# A minibinder against Ahtivirus sagseatwo ferrochelatase

Target, ferrochelatase from Ahtivirus sagseatwo: MTYAISGYDFLPSLLDEREVSYLGAILNKEFESRTAAWDEGRGMTKMIYKPPCAEVYYHRVQYFLNSYLRTDLLETYWFCTRYYNKSFMAAHTDRNACEVSVSLNITQDQPWELQLLDRFGAKQKFETLPGDAVLYSGIDLEHWRTPYQGEQYTQLFFHYVRSTGPYNREQGDEGPADYGV

Starting binder: EETTNTRERSAKNPTLQAVLSAFRSQMSRELDAIESGDDGVSEEEFDEMFRDALEDVREEVDADDAAN

Here is the predicted structure of the unmutated complex.
């Protein structure tokens, strides 16, 4: 089992082209009313905390993970980020509420690699397409993205904790306080 | 040291491919229902149908315990 050993898995076409196009169109409308904000760790982005259109996908991906990982996950939160030219993701690890994470590509106009250090200290790079996802232990694995060279990139994040794990009290976490500024 | 190809590694993981195949199949059925104007199933029904589809695919794939 790759995730249990290395702390990550690449999930090709977790959403196929029809699914990701359907979701992406709805998210485009949701982002129209948002104001971009600058952040030291990301640059200019728009963020939507728990977009309602993604809720069904959040729960269905939870079912996928329960079967694939043979575990019973608890909900914490999901959110969606729209990145722009020169946006980035500073190297970091996540809060305990993000013990089990899926990073899902929704839209892009150019490739953009997610990079992480695996549990063996090896650098891994993921060049995803819309519908592809990376499953990773964001609390353990340092991860980042260098500045985006395209114009717009939309990423959806699903976070869970294991029901039998050390962070199960994070169930129902409301995410960082300033999401959705 | 060789460059890691994550797509190739995923393609060679039969457990992942079985679960992905069953998941995408059930997702596609639900989107077909939406596009036809039909009601979808409950999320509990989705999970049950997904697990049923997974059992069909897994019968054709090596058991996870075959590793040792």
């Amino acid at each position: 089992m790759t995730y249990a050993i290395s702390g990550y898995d690449f999930l090709p076409s977790l959403l196929d082209e029809r699914e990701v196009s359907y979701l992406g169109a709805i998210l485009n409308k949701e982002f129209e009313s948002r104001t971009a904000a600058w952040d030291e760790g990301r640059g200019m982005t728009k963020m939507i905390y728990k977009p309602p259109c993604a809720e069904v996908y959040y729960h269905r991906v939870q079912y996928f993970l329960n079967s694939y990982l043979r575990t019973d996950l608890l909900e914490t939160y999901w959110f969606c980020t729209r990145y722009y030219n020169k946006s980035f993701m500073a190297a970091h690890t996540d809060r305990n509420a993000c013990e089990v994470s899926v990073s899902l590509n929704i839209t892009q106009d150019q490739p953009w690699e997610l990079q992480l250090l695996d549990r063996f200290g090896a650098k891994q790079k993921f060049e995803t397409l819309p519908g592809d996802a990376v499953l990773y232990s964001g609390i353990d694995l340092e991860h980042w993205r260098t500045p985006y060279q395209g114009e717009q990139y939309t990423q959806l994040f699903f976070h869970y904790v294991r029901s039998t794990g050390p962070y199960n009290r994070e169930q129902g976490d409301e995410g960082p306080a300033d999401y959705g500024v | 040291e060789e460059t890691t190809n994550t797509r190739e590694r995923s393609a060679k993981n039969p457990t992942l491919q079985a679960v992905l195949s069953a998941f995408r199949s059930q997702m596609s059925r639900e989107l077909d229902a939406i596009e036809s104007g039909d009601d979808g199933v409950s999320e509990e029904e989705f999970d049950e149908m997904f697990r049923d589809a997974l059992e069909d695919v897994r019968e054709e794939v090596d058991a996870d315990d075959a590793a040792n």

All structures and effects were computed, by comparing predicted interfaces, and none was measured.

## Binder helices 2 and 3

The first candidate, R24H with L54Y, was a much poorer predicted binder than the starting design, which remained the reference. In helix 2, binder Arg24 had hydrogen-bonded to the backbone of target Pro12 and Ser13, whereas the shorter histidine bonded to that of Ser13 and Leu14. In helix 3, binder Leu54 had only grazed target Ser67, and tyrosine rested against it. These modest shifts did not explain so large a loss.

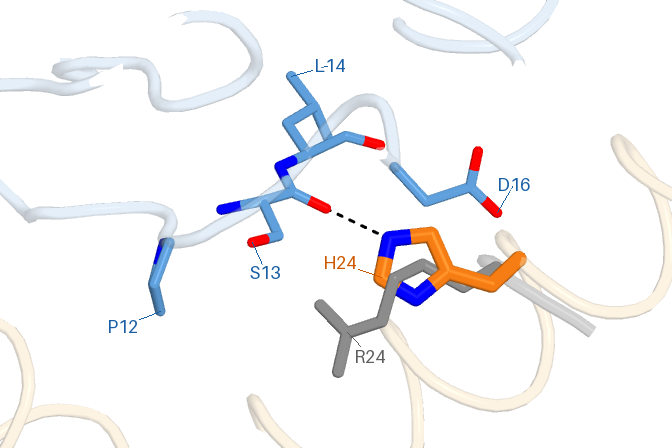
R24H beside target Pro12, Ser13, Leu14 and Asp16, with the old side chain gray, the new one orange and target residues blue. The close-ups each come from a single predicted structure, whose polar contacts are dashed; the description keeps to bonds found in a majority of the models.

M27S with D47V was predicted to weaken binding. Binder Met27 had lain against target Glu19, Tyr57 and Arg60, but serine scarcely reached this patch. Valine at binder position 47 kept the aspartate's contact with target Tyr63, while binder Glu43 lost its salt bridge to target Arg60. Space vacated by the methionine was a plausible cause, though the valine may have contributed.

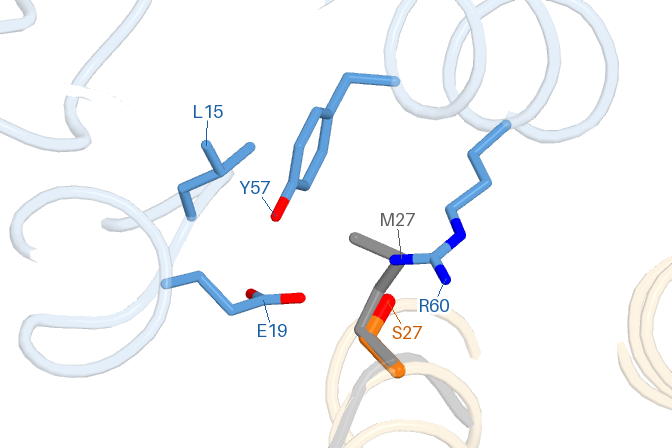
M27S near target Leu15, Glu19, Tyr57 and Arg60.

The calculation strongly disfavored L20E with L54F. Binder Leu20 had nestled among target Pro12, Leu14 and Phe64, where a carboxylate would probably lose its water without finding a compensating charge. The candidate could not be placed reliably on the target, so its contacts were unknown. An aromatic ring at binder position 54, also present in the first candidate, was another suspect.

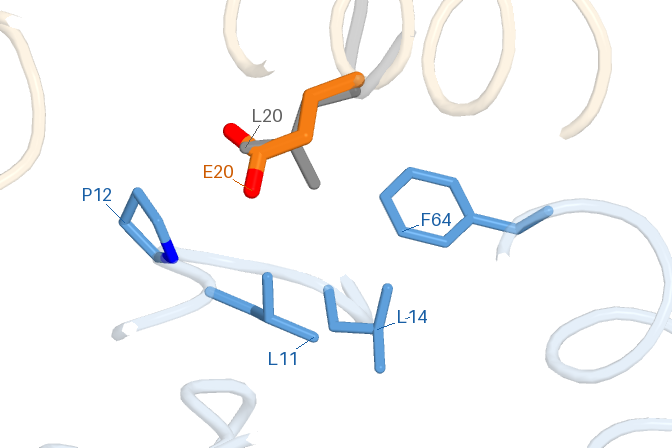
L20E near target Leu11, Pro12, Leu14 and Phe64.

## Around target Tyr22 and Arg60

E30W with I34V was predicted to be beneficial and became the reference. Binder Glu30, in helix 2, had leaned on target Arg60 without forming a salt bridge. Tryptophan spread across target Tyr22, Val56 and Tyr57, and binder Val34 met target Tyr22, whereas the isoleucine had had no consistent partner. Covering this aromatic and aliphatic surface probably helped, although neither change was tested alone.

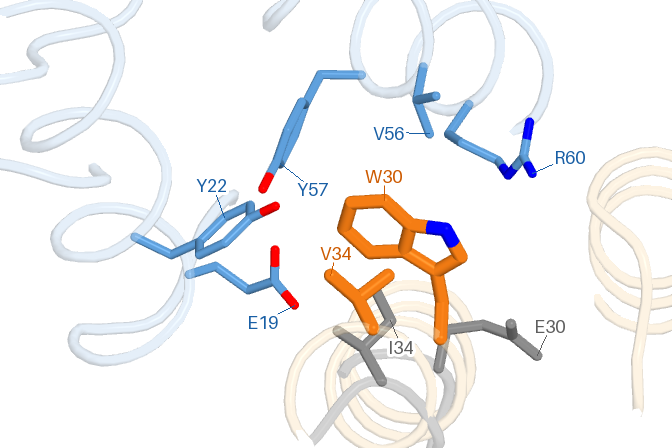
E30W and I34V with target Glu19, Tyr22, Val56, Tyr57 and Arg60.

R7Y with F50D was predicted to be strongly deleterious. In helix 1, binder Arg7 had formed a salt bridge with target Asp132. Tyrosine replaced it with a hydrogen bond, kept the contact with target Phe10 and added Pro12. In helix 3, binder Phe50 had covered target Arg60 and Tyr63, whereas aspartate paired with Arg60 and left Tyr63. Binder Glu43 also lost its salt bridge, and binder Leu54 parted from target Phe64 and Ser67. The new ion pair apparently could not offset these combined losses.

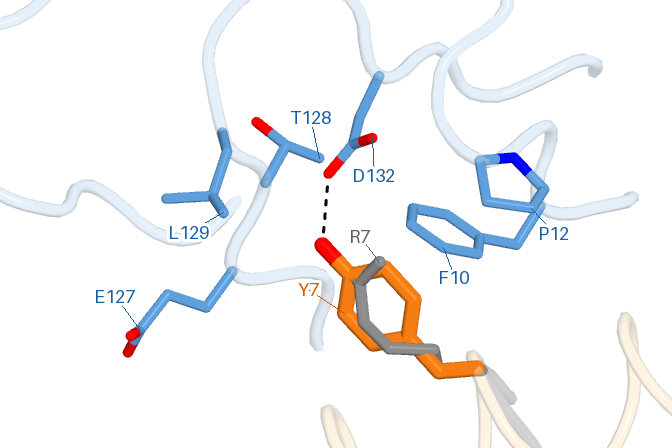
R7Y with target Phe10, Pro12, Glu127, Thr128, Leu129 and Asp132.

S10A with F50L outperformed the reference in silico and replaced it, with Trp30 and Val34 carried forward. Alanine at binder position 10 gave up the serine's hydrogen bond to the backbone of target Phe10 but stayed against Pro12. Binder Leu50 touched target Arg60 and Tyr63, as phenylalanine had, and binder Arg51 took over the hydrogen bond to Tyr63 from binder Asp47. Alanine's preference for helices or a more comfortable fit of leucine might have explained the gain, but the contacts did not settle it.

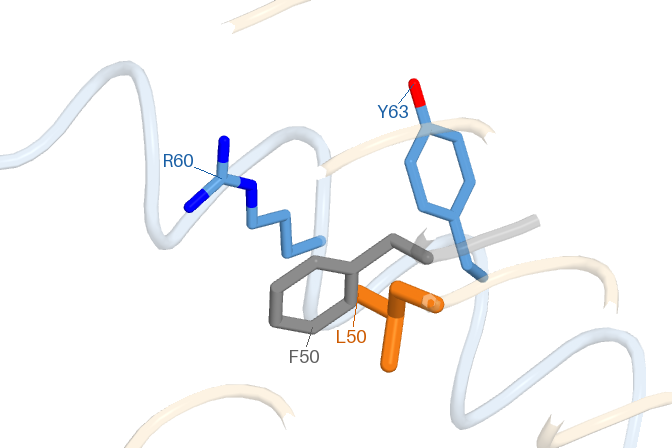
F50L against target Arg60 and Tyr63.

L20D with L31E underperformed badly in silico, and no dependable binding arrangement emerged. Both changes put acids in place of helix 2 leucines. Binder Leu20 had occupied the nonpolar patch at target Pro12, Leu14 and Phe64, while binder Leu31 had rested on target Arg18, Glu19 and Tyr22. Burying charge was the likely problem, perhaps compounded by repulsion from target Glu19.

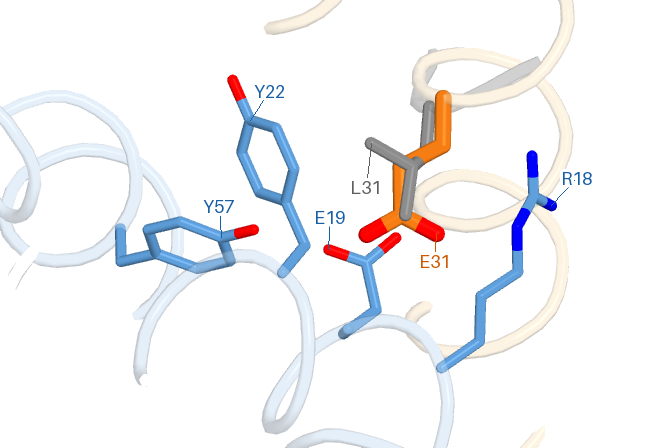
L31E, with the variant overlaid on the earlier design's pose, near target Arg18, Glu19, Tyr22 and Tyr57.

## Target Ser67 and Tyr68, and binder helix 1

T6S with R58L was predicted to be neutral, leaving the reference in place. Serine at binder position 6 preserved the threonine's contacts with target Phe10 and Phe126. Binder Arg58, in helix 3, had hydrogen-bonded to the backbone of target Ser67 and Tyr68 but also lay near the positive target Arg70. Leucine touched only Ser67, so relief from repulsion may have balanced the lost bonds.

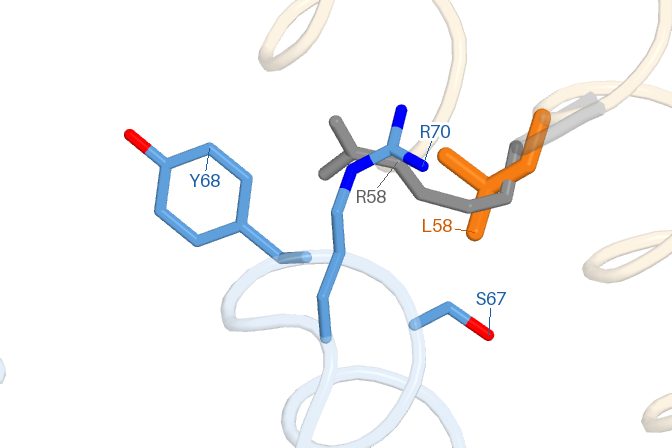
R58L beside target Ser67, Tyr68 and Arg70.

Pairing R58L with N68Q likewise made no clear difference to predicted binding. Binder Leu58 again kept only target Ser67, and neither asparagine nor glutamine at the binder's C-terminus engaged the target consistently. This supported the inference that the arginine's hydrogen bonds brought little net benefit.

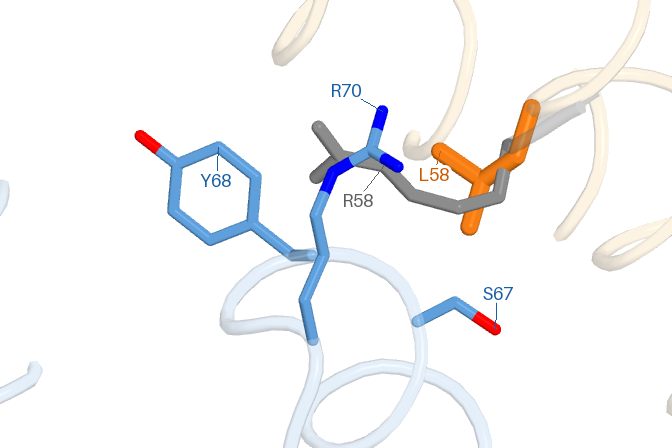
R58L with target Ser67, Tyr68 and Arg70.

The calculation neither favored nor disfavored N13I with V19W. Isoleucine in the binder's loop lost the hydrogen bond from Asn13 to target Tyr68. In helix 2, binder Trp19 retained the valine's contacts with target Phe64 and Tyr68 and added packing and a hydrogen bond to Ser67. Meanwhile, binder Thr6 left target Phe10 and Phe126, and the binder's N-terminus met target Lys123 and Lys125. The gains and losses may have cancelled.

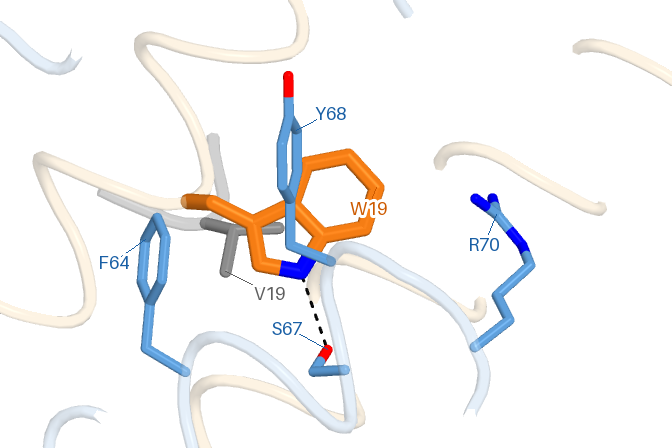
V19W with target Phe64, Ser67, Tyr68 and Arg70.

R9T with V34I came out level with the reference in silico. Binder Arg9 had only brushed target Met1, Tyr8 and Gln124, and threonine found no lasting partner. Restoring binder Ile34 removed the valine's contact with target Tyr22, and helix 1 shifted much as in the previous candidate. The result hinted that Trp30 had mattered more than Val34 in their joint gain.

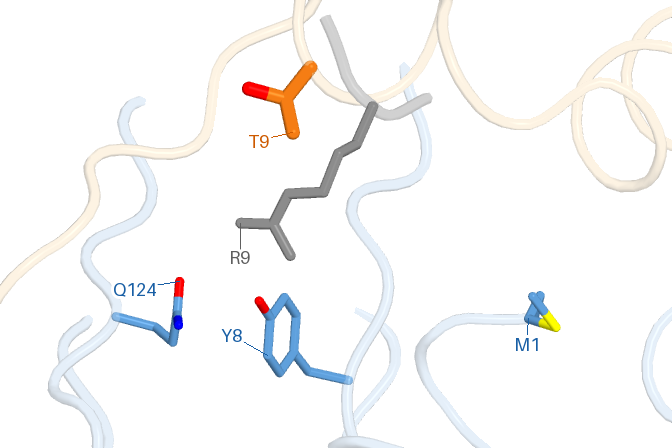
R9T near target Met1, Tyr8 and Gln124.

V19L with E60Q was predicted to leave binding essentially unchanged. Binder Leu19 added target Ser67 to the valine's partners, Phe64 and Tyr68, but binder Leu54 lost Ser67, suggesting that the contact had merely changed hands. Binder position 60, in helix 3, stayed out of steady contact with either side chain.

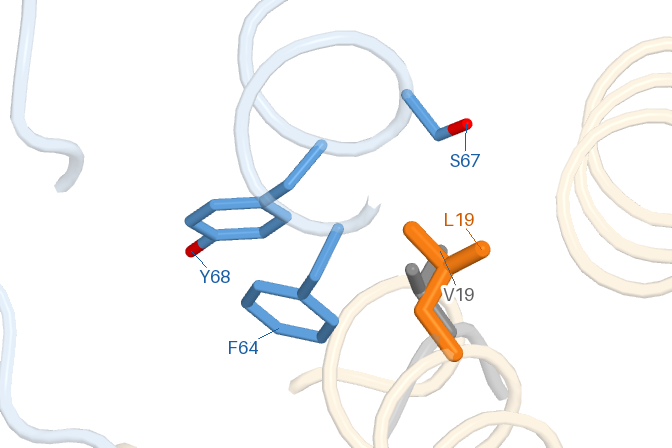
V19L against target Phe64, Ser67 and Tyr68.

Combining V19L and R58L was also neutral in the calculation. Binder Leu19 again reached target Ser67 at the apparent expense of binder Leu54. Binder Leu58 lay against target Ser67 and Arg70 without the arginine's backbone hydrogen bonds. Making this edge more hydrophobic offered no predicted advantage.

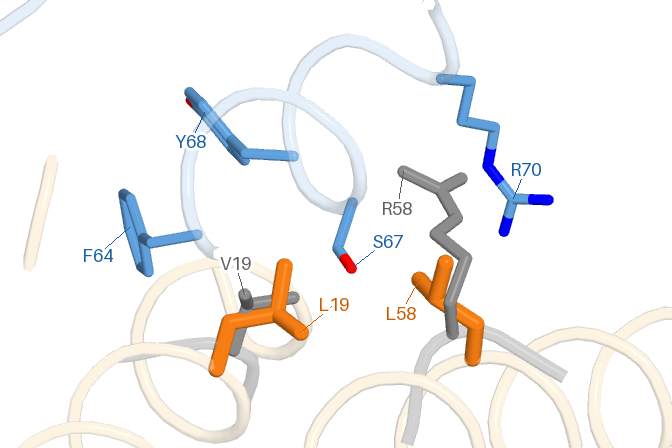
R58L and V19L with target Phe64, Ser67, Tyr68 and Arg70.

## Along binder helix 2 and its flanks

E2S with L16G gave a poorer predicted binder. Binder Glu2 had only skimmed target Lys123, Gln124 and Lys125, so serine's lack of contact removed little. Binder Leu16 had bridged target Leu11 and Tyr68, while glycine hardly reached Tyr68, and neighboring binder Thr15 lost that ring too. Glycine was the likelier cause, since it removes nonpolar surface and tends to loosen helices.

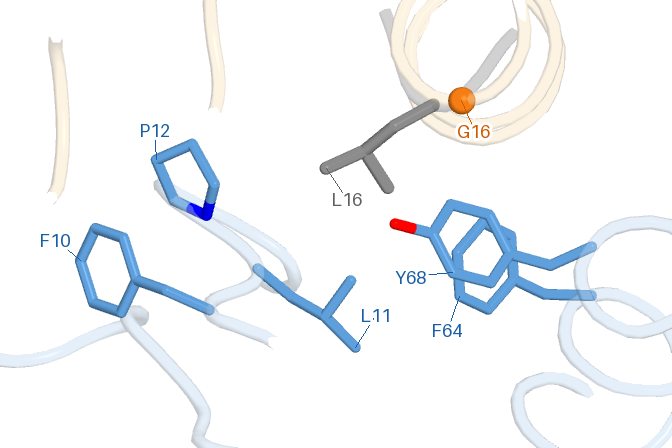
L16G near target Phe10, Leu11, Pro12, Phe64 and Tyr68.

V19F with F46Y had no appreciable predicted effect. Binder Phe19 kept target Phe64 and Tyr68 and gained Ser67, but binder Asn13 and Thr15 lost Tyr68, and binder Leu16 lost target Leu11. At binder position 46, in helix 3, either ring only glanced off target Arg60. Extra bulk at position 19 again seemed to redistribute contacts without improving the fit.

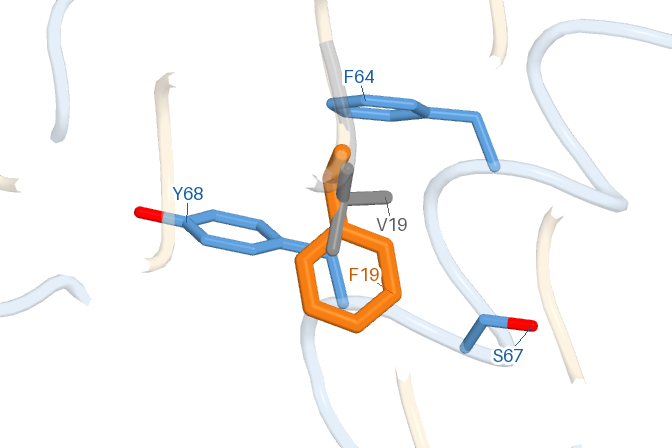
V19F against target Phe64, Ser67 and Tyr68.

L31W with D47Y was disfavored by the calculation. Binder Trp31 kept the leucine's partners, target Arg18, Glu19 and Tyr22, and added a hydrogen bond to Glu19. Binder Tyr47 lay against target His59, Arg60 and Tyr63 but sacrificed the aspartate's salt bridge to Arg60. Binder Thr6 also left target Phe10 and Phe126. Crowding or the lost charge may have outweighed the added surface.

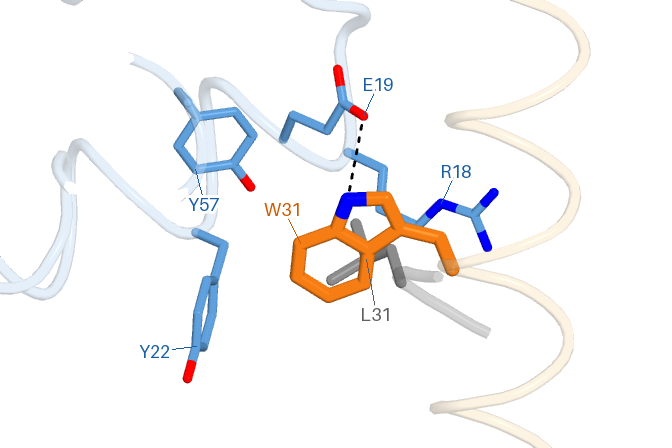
L31W with target Arg18, Glu19, Tyr22 and Tyr57.

T6W with R58N was predicted to bind about as well as the reference. Binder Trp6 extended beyond target Phe10 and Phe126 to Tyr8 and Gln124, and hydrogen-bonded to the backbone of Lys125. Binder Asn58 bonded to target Ser67, giving up the arginine's bond to Tyr68 along with its charge near Arg70. Binder Leu16 and Leu54 lost target Leu11 and Phe64, respectively, which perhaps offset the broader helix 1 contact.

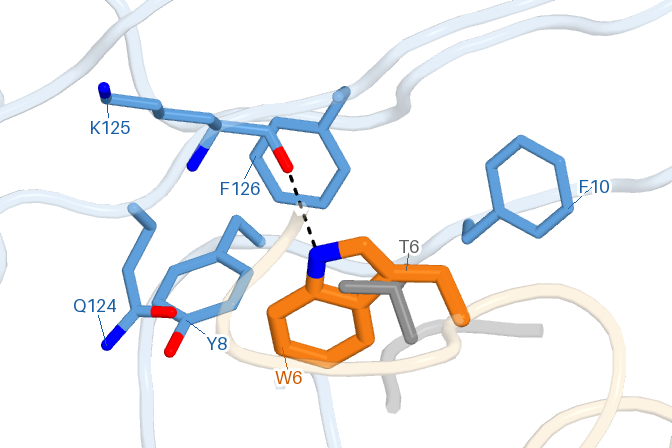
T6W with target Tyr8, Phe10, Gln124, Lys125 and Phe126.

T3S with L20V was predicted to be deleterious. Serine lost the contact between binder Thr3 and target Glu127. Binder Val20 kept target Phe64 but fell short of the leucine's other partners, Pro12 and Leu14, and binder Arg24 lost its bonds to the backbone of target Pro12 and Ser13. Position 20 therefore seemed to need reach as well as nonpolar character.

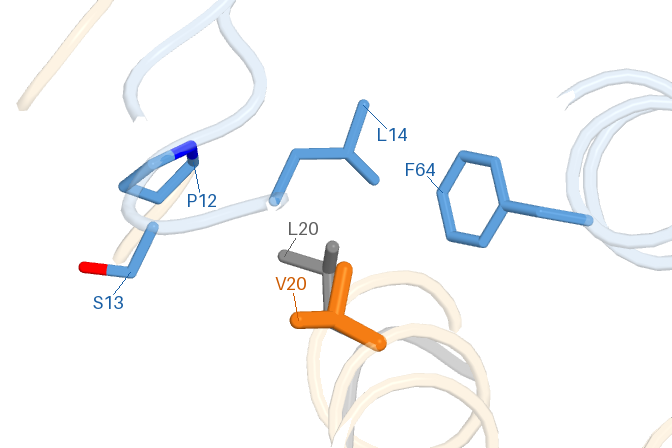
L20V near target Pro12, Ser13, Leu14 and Phe64.

## What the target favored

The best design carried S10A, E30W, I34V and F50L. It was a better predicted binder than the start, with a confidently modelled interface.

Its sequence: EETTNTRERAAKNPTLQAVLSAFRSQMSRWLDAVESGDDGVSEEEFDEMLRDALEDVREEVDADDAAN

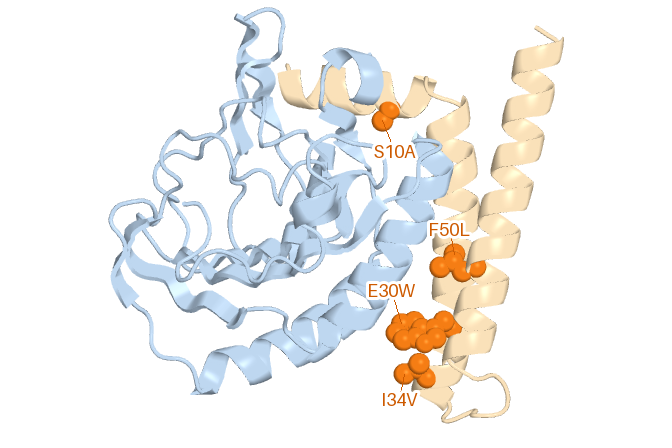
The whole final complex, with the target pale blue, the binder pale orange and side chains differing from the start as orange spheres.

The predictions favored a well-filled nonpolar face on binder helix 2: Leu16 against target Leu11 and Tyr68, Leu20 against Pro12, Leu14 and Phe64, Met27 against Tyr57 and Arg60, Trp30 over Val56 and Tyr57, and Leu31 beside Tyr22. Binder Phe23 lay centrally but was never varied. Leucine suited binder position 50, against target Arg60 and Tyr63, and alanine suited position 10, against target Pro12.

Polar contacts bordered this face. Binder Arg7 paired with target Asp132, binder Arg24 held the backbone of target Pro12 and Ser13, binder Asp32 and Glu35 met target Arg18, and binder Glu43 and Asp47 met target Arg60. Binder positions 6, 19 and 58 tolerated varied side chains without predicted gain.

The calculation disfavored candidates with acids at binder positions 20, 31 or 50, smaller residues at 16, 20 or 27, bulky rings at 31 or 54, or replacements of binder Arg7, Arg24 or Asp47. Because changes came in pairs, each of these individual preferences remained an inference.